Designing a nanobody against a redoxin domain protein

The target is a redoxin domain-containing protein from Opitutaceae: MHRLILILALFGGSRSFANQPPLPTGKDLDGQIVAPFNPSSEIRAVVLFFTAPDCPIANRYAPAIQRLAREFEEHHIQSWLVYADDLADADAIRKHRSDFDFELPAVIDRSFGIADYVQADVTPEAIVIVFSEESRAPTVVYRGRIDDQYQDFGKYRPVATQHDLRDLLEQIAAGNVPRLTTTKAIGCYIPRPLLR

The starting nanobody, numbered sequentially along its chain: QVQLVESGGGLVQAGGSLRLSCAASGITDLLRTMGWYRQAPGKERELVAGIRVALGYTYYADSVKGRFTISRDNAKNTVYLQMNSLKPEDTAVYYCAAKDFGGPEYNYWGQGTQVTVSS

Computed backbone of the complex, before any changes:
Amino acid sequence: MHRLILILALFGGSRSFANQPPLPTGKDLDGQIVAPFNPSSEIRAVVLFFTAPDCPIANRYAPAIQRLAREFEEHHIQSWLVYADDLADADAIRKHRSDFDFELPAVIDRSFGIADYVQADVTPEAIVIVFSEESRAPTVVYRGRIDDQYQDFGKYRPVATQHDLRDLLEQIAAGNVPRLTTTKAIGCYIPRPLLR
Amino acid sequence: QVQLVESGGGLVQAGGSLRLSCAASGITDLLRTMGWYRQAPGKERELVAGIRVALGYTYYADSVKGRFTISRDNAKNTVYLQMNSLKPEDTAVYYCAAKDFGGPEYNYWGQGTQVTVSS
């Protein structure tokens, strides 16, 4: 057995520390970069409301989303509509916002980077992020439904009986930092390309 | 319940064209996406093209971009696949598929229609 012995020297080259990925960004309707995970220092928390123009469940929640965004703004809680869709059309989104009287800002998450970072799966789904006092590092403290009005696709109550998101936002407004709460959101599946 | 019925398959020479149709019936207002998949013998089923029903957004597999066009007639609940510049590798059974808003998977499938492209 004739073998040229190739001694593979294990190269102990410099290992880069695993870089933490940069926090995801999106674009607003004018194409400007927006950074929901890096708000101005007076913002205590950010709420992400995942929505889609063709989702009937998300559209039925539009009045509740608008009321929550407006009500908690005075408590320095900033809200965003998040459109996670690689096919998103800004004019369709402008029409959607006009049709439903949305006043909160929109972010287009064309890469699904925001949805993946917060583990959103459906519309409507709400995510609440709080920021540490020193580093401003984001921490997710809520993922799930806006309330329990929908029990299943096509099945809903006239009036919600549990207000999971409002209850959590009231804790934040009162100065508490809640532990992560997760609830099941009923909605339209976020249309990632691998799930088409 | 939704039923999907394909038509328009057949035998065509390379470079030719075919137009597939998929008629949807039943409770069609539940549908978010309609599209076409194909399966050649011994291969896995693959996406060809899809359309977001309400928004009109379309998407295509890379292998068919520029040659195939998906469209929909909402009044007829019918989706079309115009296939131009056909190649022997496009030979497959073509399935119409649809999914509703509540799940990530296609819930409704047609019986399939054979497309054969001779060299």

All structures and outcomes here are computed predictions, not laboratory measurements.

1. The first mutant is p.Arg52Gly, in the binder's CDR2. Arg52 forms salt bridges with the target's Asp54 and Asp85 and rests against its Pro191. Predicted binding is sharply reduced, and no reliable binding arrangement emerges. Glycine removes both charge and bulk, so either loss could be responsible.

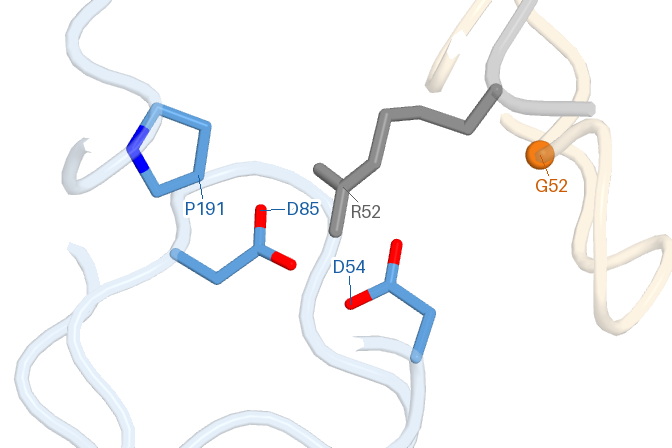
The site of p.Arg52Gly, with the old side chain in gray, the new residue in orange and target residues Asp54, Asp85 and Pro191 in blue. Only one of the repeated predictions is pictured each time, with dashes for its possible hydrogen bonds; the discussion ignores those that don't recur across predictions.

2. Back on the starting design, p.Arg32Ser, p.Arg52Lys and p.Tyr59Phe come together. Arg32, in CDR1, pairs with the target's Asp54 and hydrogen-bonds to the backbone of its Tyr189. Arg52 bridges the target aspartates, and Tyr59, in CDR2, lies against target Leu87 and Arg196. The mutant ranks far worse, with its placement uncertain. Disturbing both arginines around Asp54 is a plausible cause, though the substitutions cannot be separated here.

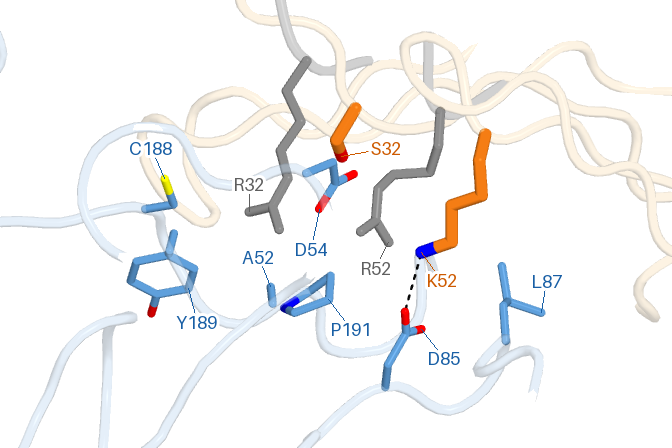
Substitutions p.Arg52Lys and p.Arg32Ser, with target Asp54, Asp85, Tyr189 and Pro191.

3. In CDR3, p.Gly102Gln accompanies p.Pro104Val. Gly102 only grazes the target's Phe153 and Gly187, while Pro104 sits against its Tyr189 and Leu195. Predicted affinity increases, making this the best design so far. Gln102 now packs against Phe153, and Val104 keeps proline's partners. Covering more of the aromatic ring may help, but so might freeing the loop from proline's constraint.

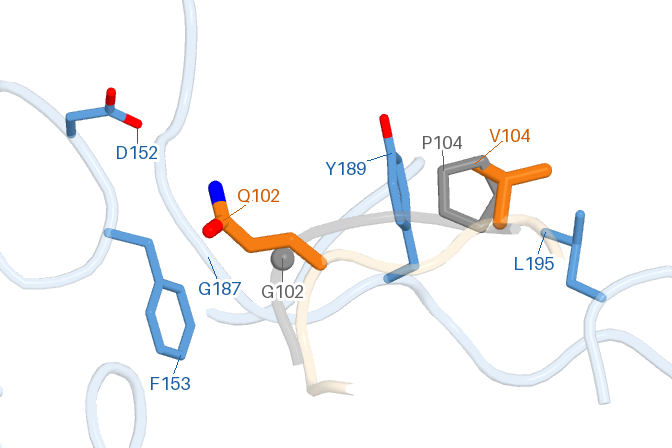
Substitutions p.Pro104Val and p.Gly102Gln, with target Phe153, Gly187, Tyr189 and Leu195.

4. On that new background, p.Arg52Lys is tested alone, replacing the arginine that spans target Asp54 and Asp85. It ranks far worse, and the complex cannot be modelled with confidence. Positive charge is evidently not enough. Lysine's compact amino tip may be a poor substitute for arginine's broad, flat guanidinium group.

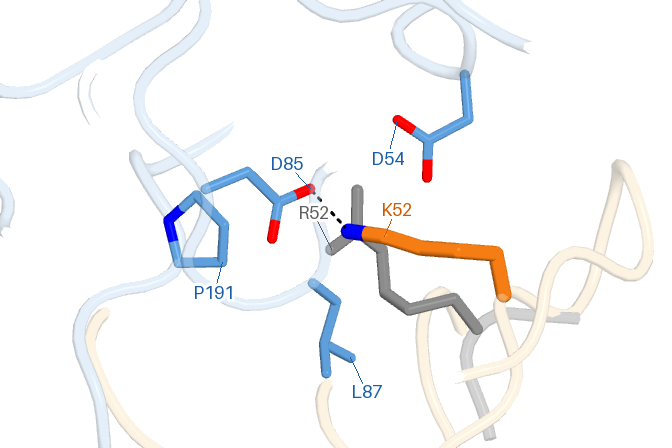
Substitution p.Arg52Lys, with target Asp54, Asp85, Leu87 and Pro191.

5. The same exchange moves to CDR1 with p.Arg32Lys. Arg32 lies along the target's Asp54, forms a salt bridge with it and also reaches the Tyr189 backbone. Predicted affinity decreases steeply, again without a trustworthy pose. Arginine can donate hydrogen bonds in several directions, and lysine probably cannot serve both partners at once.

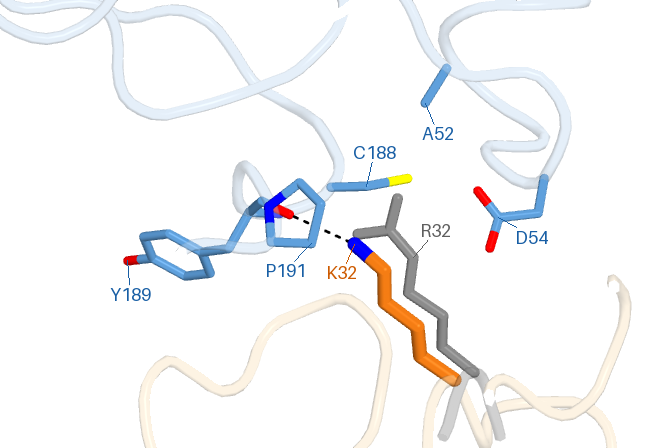
Substitution p.Arg32Lys, with target Asp54, Cys188, Tyr189 and Pro191.

6. Next come p.Thr58Arg in CDR2 and p.Tyr106Ser in CDR3. Thr58 brushes target Leu87, and Tyr106 leans on target Arg196. This mutant ranks far worse. Neither new residue holds a steady contact, and the nanobody shifts, pulling its Tyr57 away from target Ala88 and the Asp89 backbone, and its Tyr59 away from Arg196. New packing on the target's Asp54 and Leu194 does not compensate. Losing the aromatic ring may contribute, although the added arginine could too.

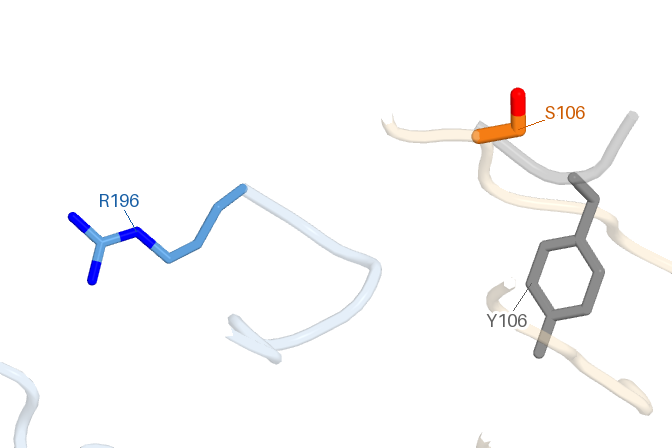
Substitution p.Tyr106Ser, with target Arg196.

7. With p.Val104Arg, a long, charged side chain replaces the valine touching target Tyr189 and Leu195. Predicted binding is improved, and this becomes the best design so far. Arg104 keeps only the Tyr189 contact. The binder's Lys99 also stops packing on target Arg196, and its Phe101 loses a backbone hydrogen bond to Tyr189. Arginine can sit favorably against an aromatic ring, but these contacts do not explain the gain.

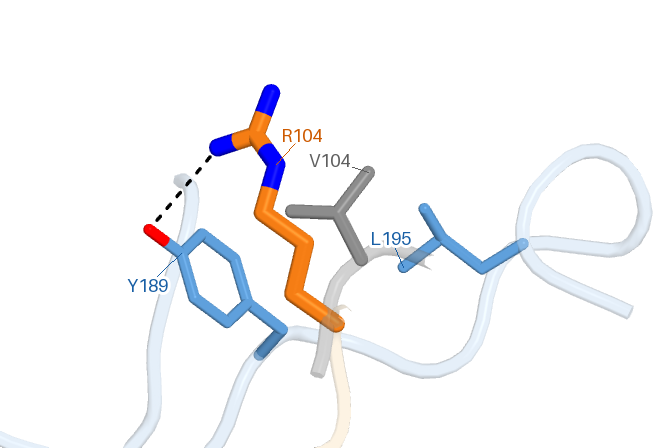
Substitution p.Val104Arg, with target Tyr189 and Leu195.

8. This mutant combines p.Tyr57Arg, p.Asp100Tyr and p.Gln102Ile. Tyr57, in CDR2, covers the target's Asp85, Leu87, Ala88 and Asp89 and hydrogen-bonds to the Asp89 backbone. In CDR3, Asp100 has no stable partner, while Gln102 touches target Phe153 and Tyr189 and bonds to the latter backbone to backbone. Predicted binding is greatly reduced. Arg57 gains a salt bridge with Asp89 but abandons the rest of that loop, Ile102 keeps only Phe153, and Tyr100 finds no partner. Trading broad coverage for a charge pair may be costly, though no substitution is isolated.

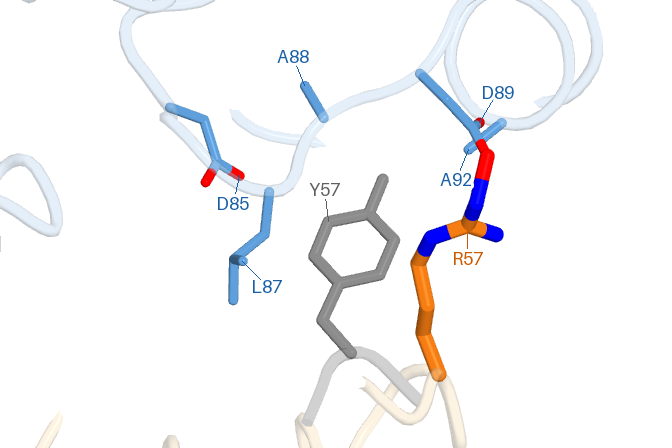
Substitution p.Tyr57Arg, with target Asp85, Leu87, Ala88 and Asp89.

9. The single substitution p.Tyr106Glu replaces a tyrosine that now only skims target Leu195 and Arg196. Predicted affinity decreases markedly. Despite its complementary charge, Glu106 makes no lasting contact with Arg196. The binder's framework Tyr37 loses its hydrogen bond to that residue's backbone, and its Arg32 and Tyr57 lose packing on target Asp54 and Ala88, respectively. Such scattered effects suggest that Tyr106 helps hold the binding surface in shape.

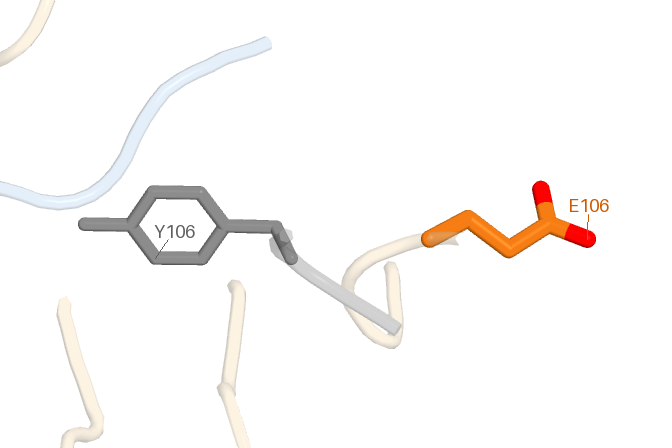
Substitution p.Tyr106Glu, with the old binder overlaid on the new pose and no target residue near enough to draw.

10. In p.Arg32His, histidine replaces the arginine linking target Asp54 to the Tyr189 backbone. The mutant ranks worse. His32 hydrogen-bonds to Asp54, but the salt bridge and the Tyr189 link disappear, as does the bond from binder Lys99 to the target's Leu195 backbone. Shorter and usually neutral, histidine seems to do only part of arginine's job.

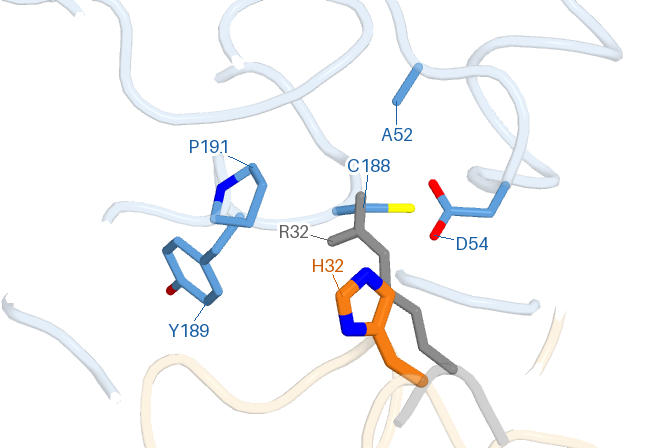
Substitution p.Arg32His, with target Asp54, Cys188, Tyr189 and Pro191.

11. Here p.Thr33Glu in CDR1 joins p.Gly103Ser and p.Arg104Gly in CDR3. Thr33 has no consistent target contact, Gly103 lightly touches target Tyr189 and Leu195, and Arg104 rests on Tyr189. Predicted affinity increases, and the trio is carried forward in the best design so far. Glu33 hydrogen-bonds to Tyr189, while Ser103 and Gly104 just graze it. Binder Arg32 now packs on that tyrosine and Phe101 regains its backbone bond to it, although Tyr37 loses its bond to target Arg196. A closer fit around Tyr189 may explain the gain, with the credit belonging to the set.

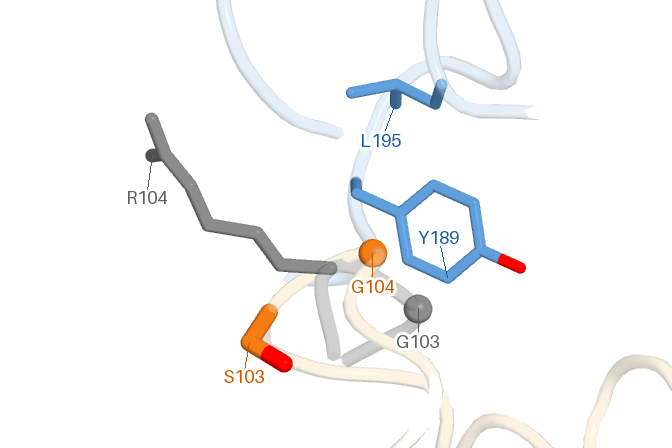
Substitutions p.Arg104Gly and p.Gly103Ser, with target Tyr189 and Leu195.

12. Just a methyl group is added by p.Gly104Ala, where glycine makes glancing contact with target Tyr189 and Leu195. Predicted binding is reduced. Ala104 packs on Tyr189, but binder Arg32 stops doing so and Glu33 loses its hydrogen bond. Since larger residues served earlier designs, this is unlikely to be a simple size limit. With Glu33 and Ser103 present, a side chain here may disturb how the other residues meet Tyr189.

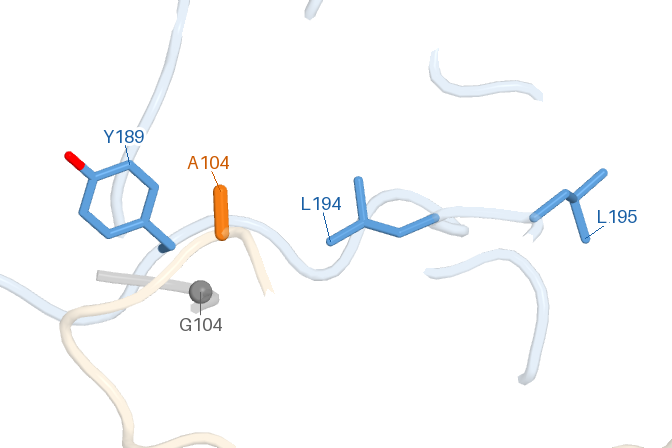
Substitution p.Gly104Ala, with target Tyr189, Leu194 and Leu195.

13. The next mutant, p.Arg52Tyr, puts an aromatic ring in place of the arginine that pairs with target Asp54 and Asp85 and touches Pro191. Predicted binding is essentially unchanged, and the best design so far keeps Arg52. Tyr52 gives up the salt bridges but packs on target Leu87 and Pro191, while binder Phe101 regains contact with Asp54. Charge is therefore dispensable on this background. A large side chain with a flat end may be what counts, which would fit the earlier glycine and lysine results.

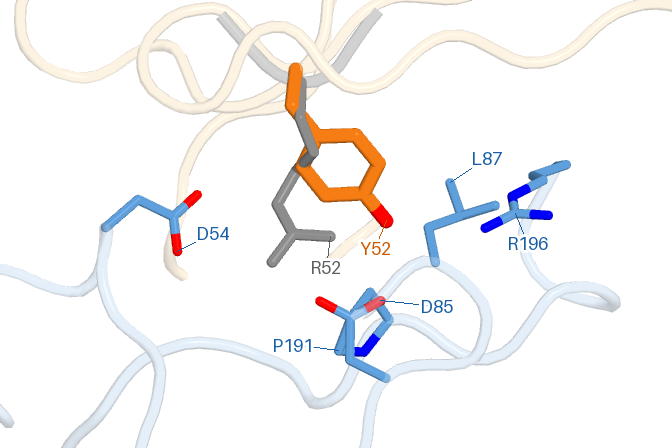
Substitution p.Arg52Tyr, with target Asp54, Asp85, Leu87 and Pro191.

14. This mutant carries p.Thr58Ala, p.Gln102Arg and p.Gly104Pro. Thr58 is in faint contact with target Leu87, Gln102 packs on target Phe153, and Gly104 skims target Tyr189 and Leu195. It ranks worse. Ala58 has no steady partner, Arg102 stays on Phe153, and Pro104 presses on Tyr189. As with Ala104, binder Arg32 loses its packing on Tyr189 and Glu33 its hydrogen bond. That echo points to position 104, without clearing the other substitutions.

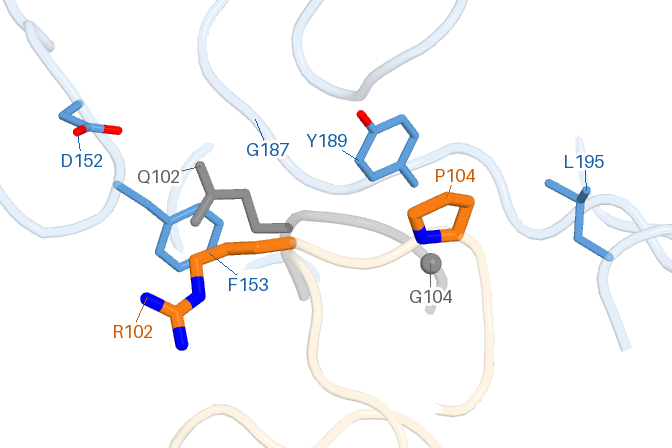
Substitutions p.Gln102Arg and p.Gly104Pro, with target Phe153, Tyr189 and Leu195.

15. With p.Tyr106Phe, the hydroxyl is removed from a tyrosine that only brushes target Leu195. Predicted affinity decreases, and Phe106 has no persistent target contact. The penalty is milder than glutamate's on an earlier background, hinting that both ring and hydroxyl matter, though direct contacts offer little explanation.

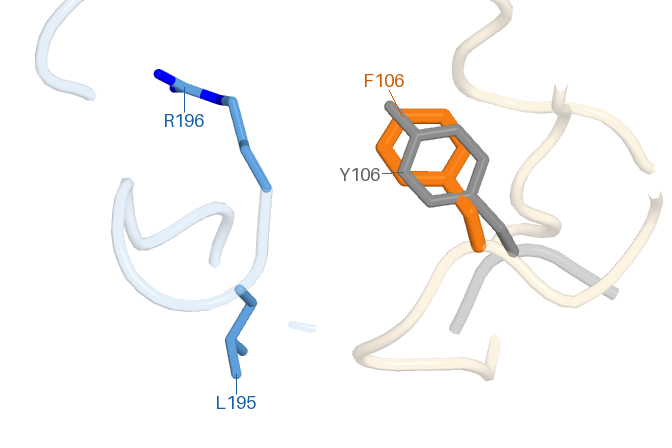
Substitution p.Tyr106Phe, with target Leu195 and Arg196.

The best design overall is mutant 11, which carries p.Thr33Glu, p.Gly102Gln, p.Gly103Ser and p.Pro104Gly relative to the start. It ranks far better than the starting nanobody, and its interface is predicted with confidence.

Its sequence is: QVQLVESGGGLVQAGGSLRLSCAASGITDLLREMGWYRQAPGKERELVAGIRVALGYTYYADSVKGRFTISRDNAKNTVYLQMNSLKPEDTAVYYCAAKDFQSGEYNYWGQGTQVTVSS

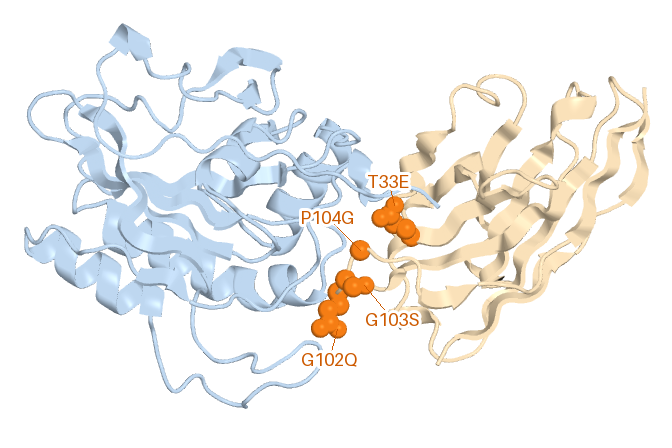
The final complex, with the target in pale blue, the binder in pale orange and side chains that differ from the start as orange spheres.

The predictions favor a binder that engages the target's acidic Asp54 and Asp85 while closely surrounding its Tyr189. At binder position 32, they favor arginine, which reaches both Asp54 and the Tyr189 backbone. Position 52 appears to need a large, flat-ended side chain, either arginine for the aspartates or tyrosine for Leu87 and Pro191. Glu33, Ser103 and Gly104 are favored as a set around Tyr189.

The binder's Tyr57 and Tyr59 cover the target loop around Leu87, its Phe101 packs on Pro56, Phe153 and Cys188, and its Gln102 adds contact with Phe153. Binder Leu55 rests on Asp54, and Lys99 bonds to the Leu195 backbone. None of these residues was varied alone, so their individual importance is less certain.

The predictions argue against lysine at binder position 32 or 52, histidine at 32, glycine at 52, and alanine or probably proline at 104 once Glu33 and Ser103 are in place. They also favor keeping Tyr106, however little of the target it touches.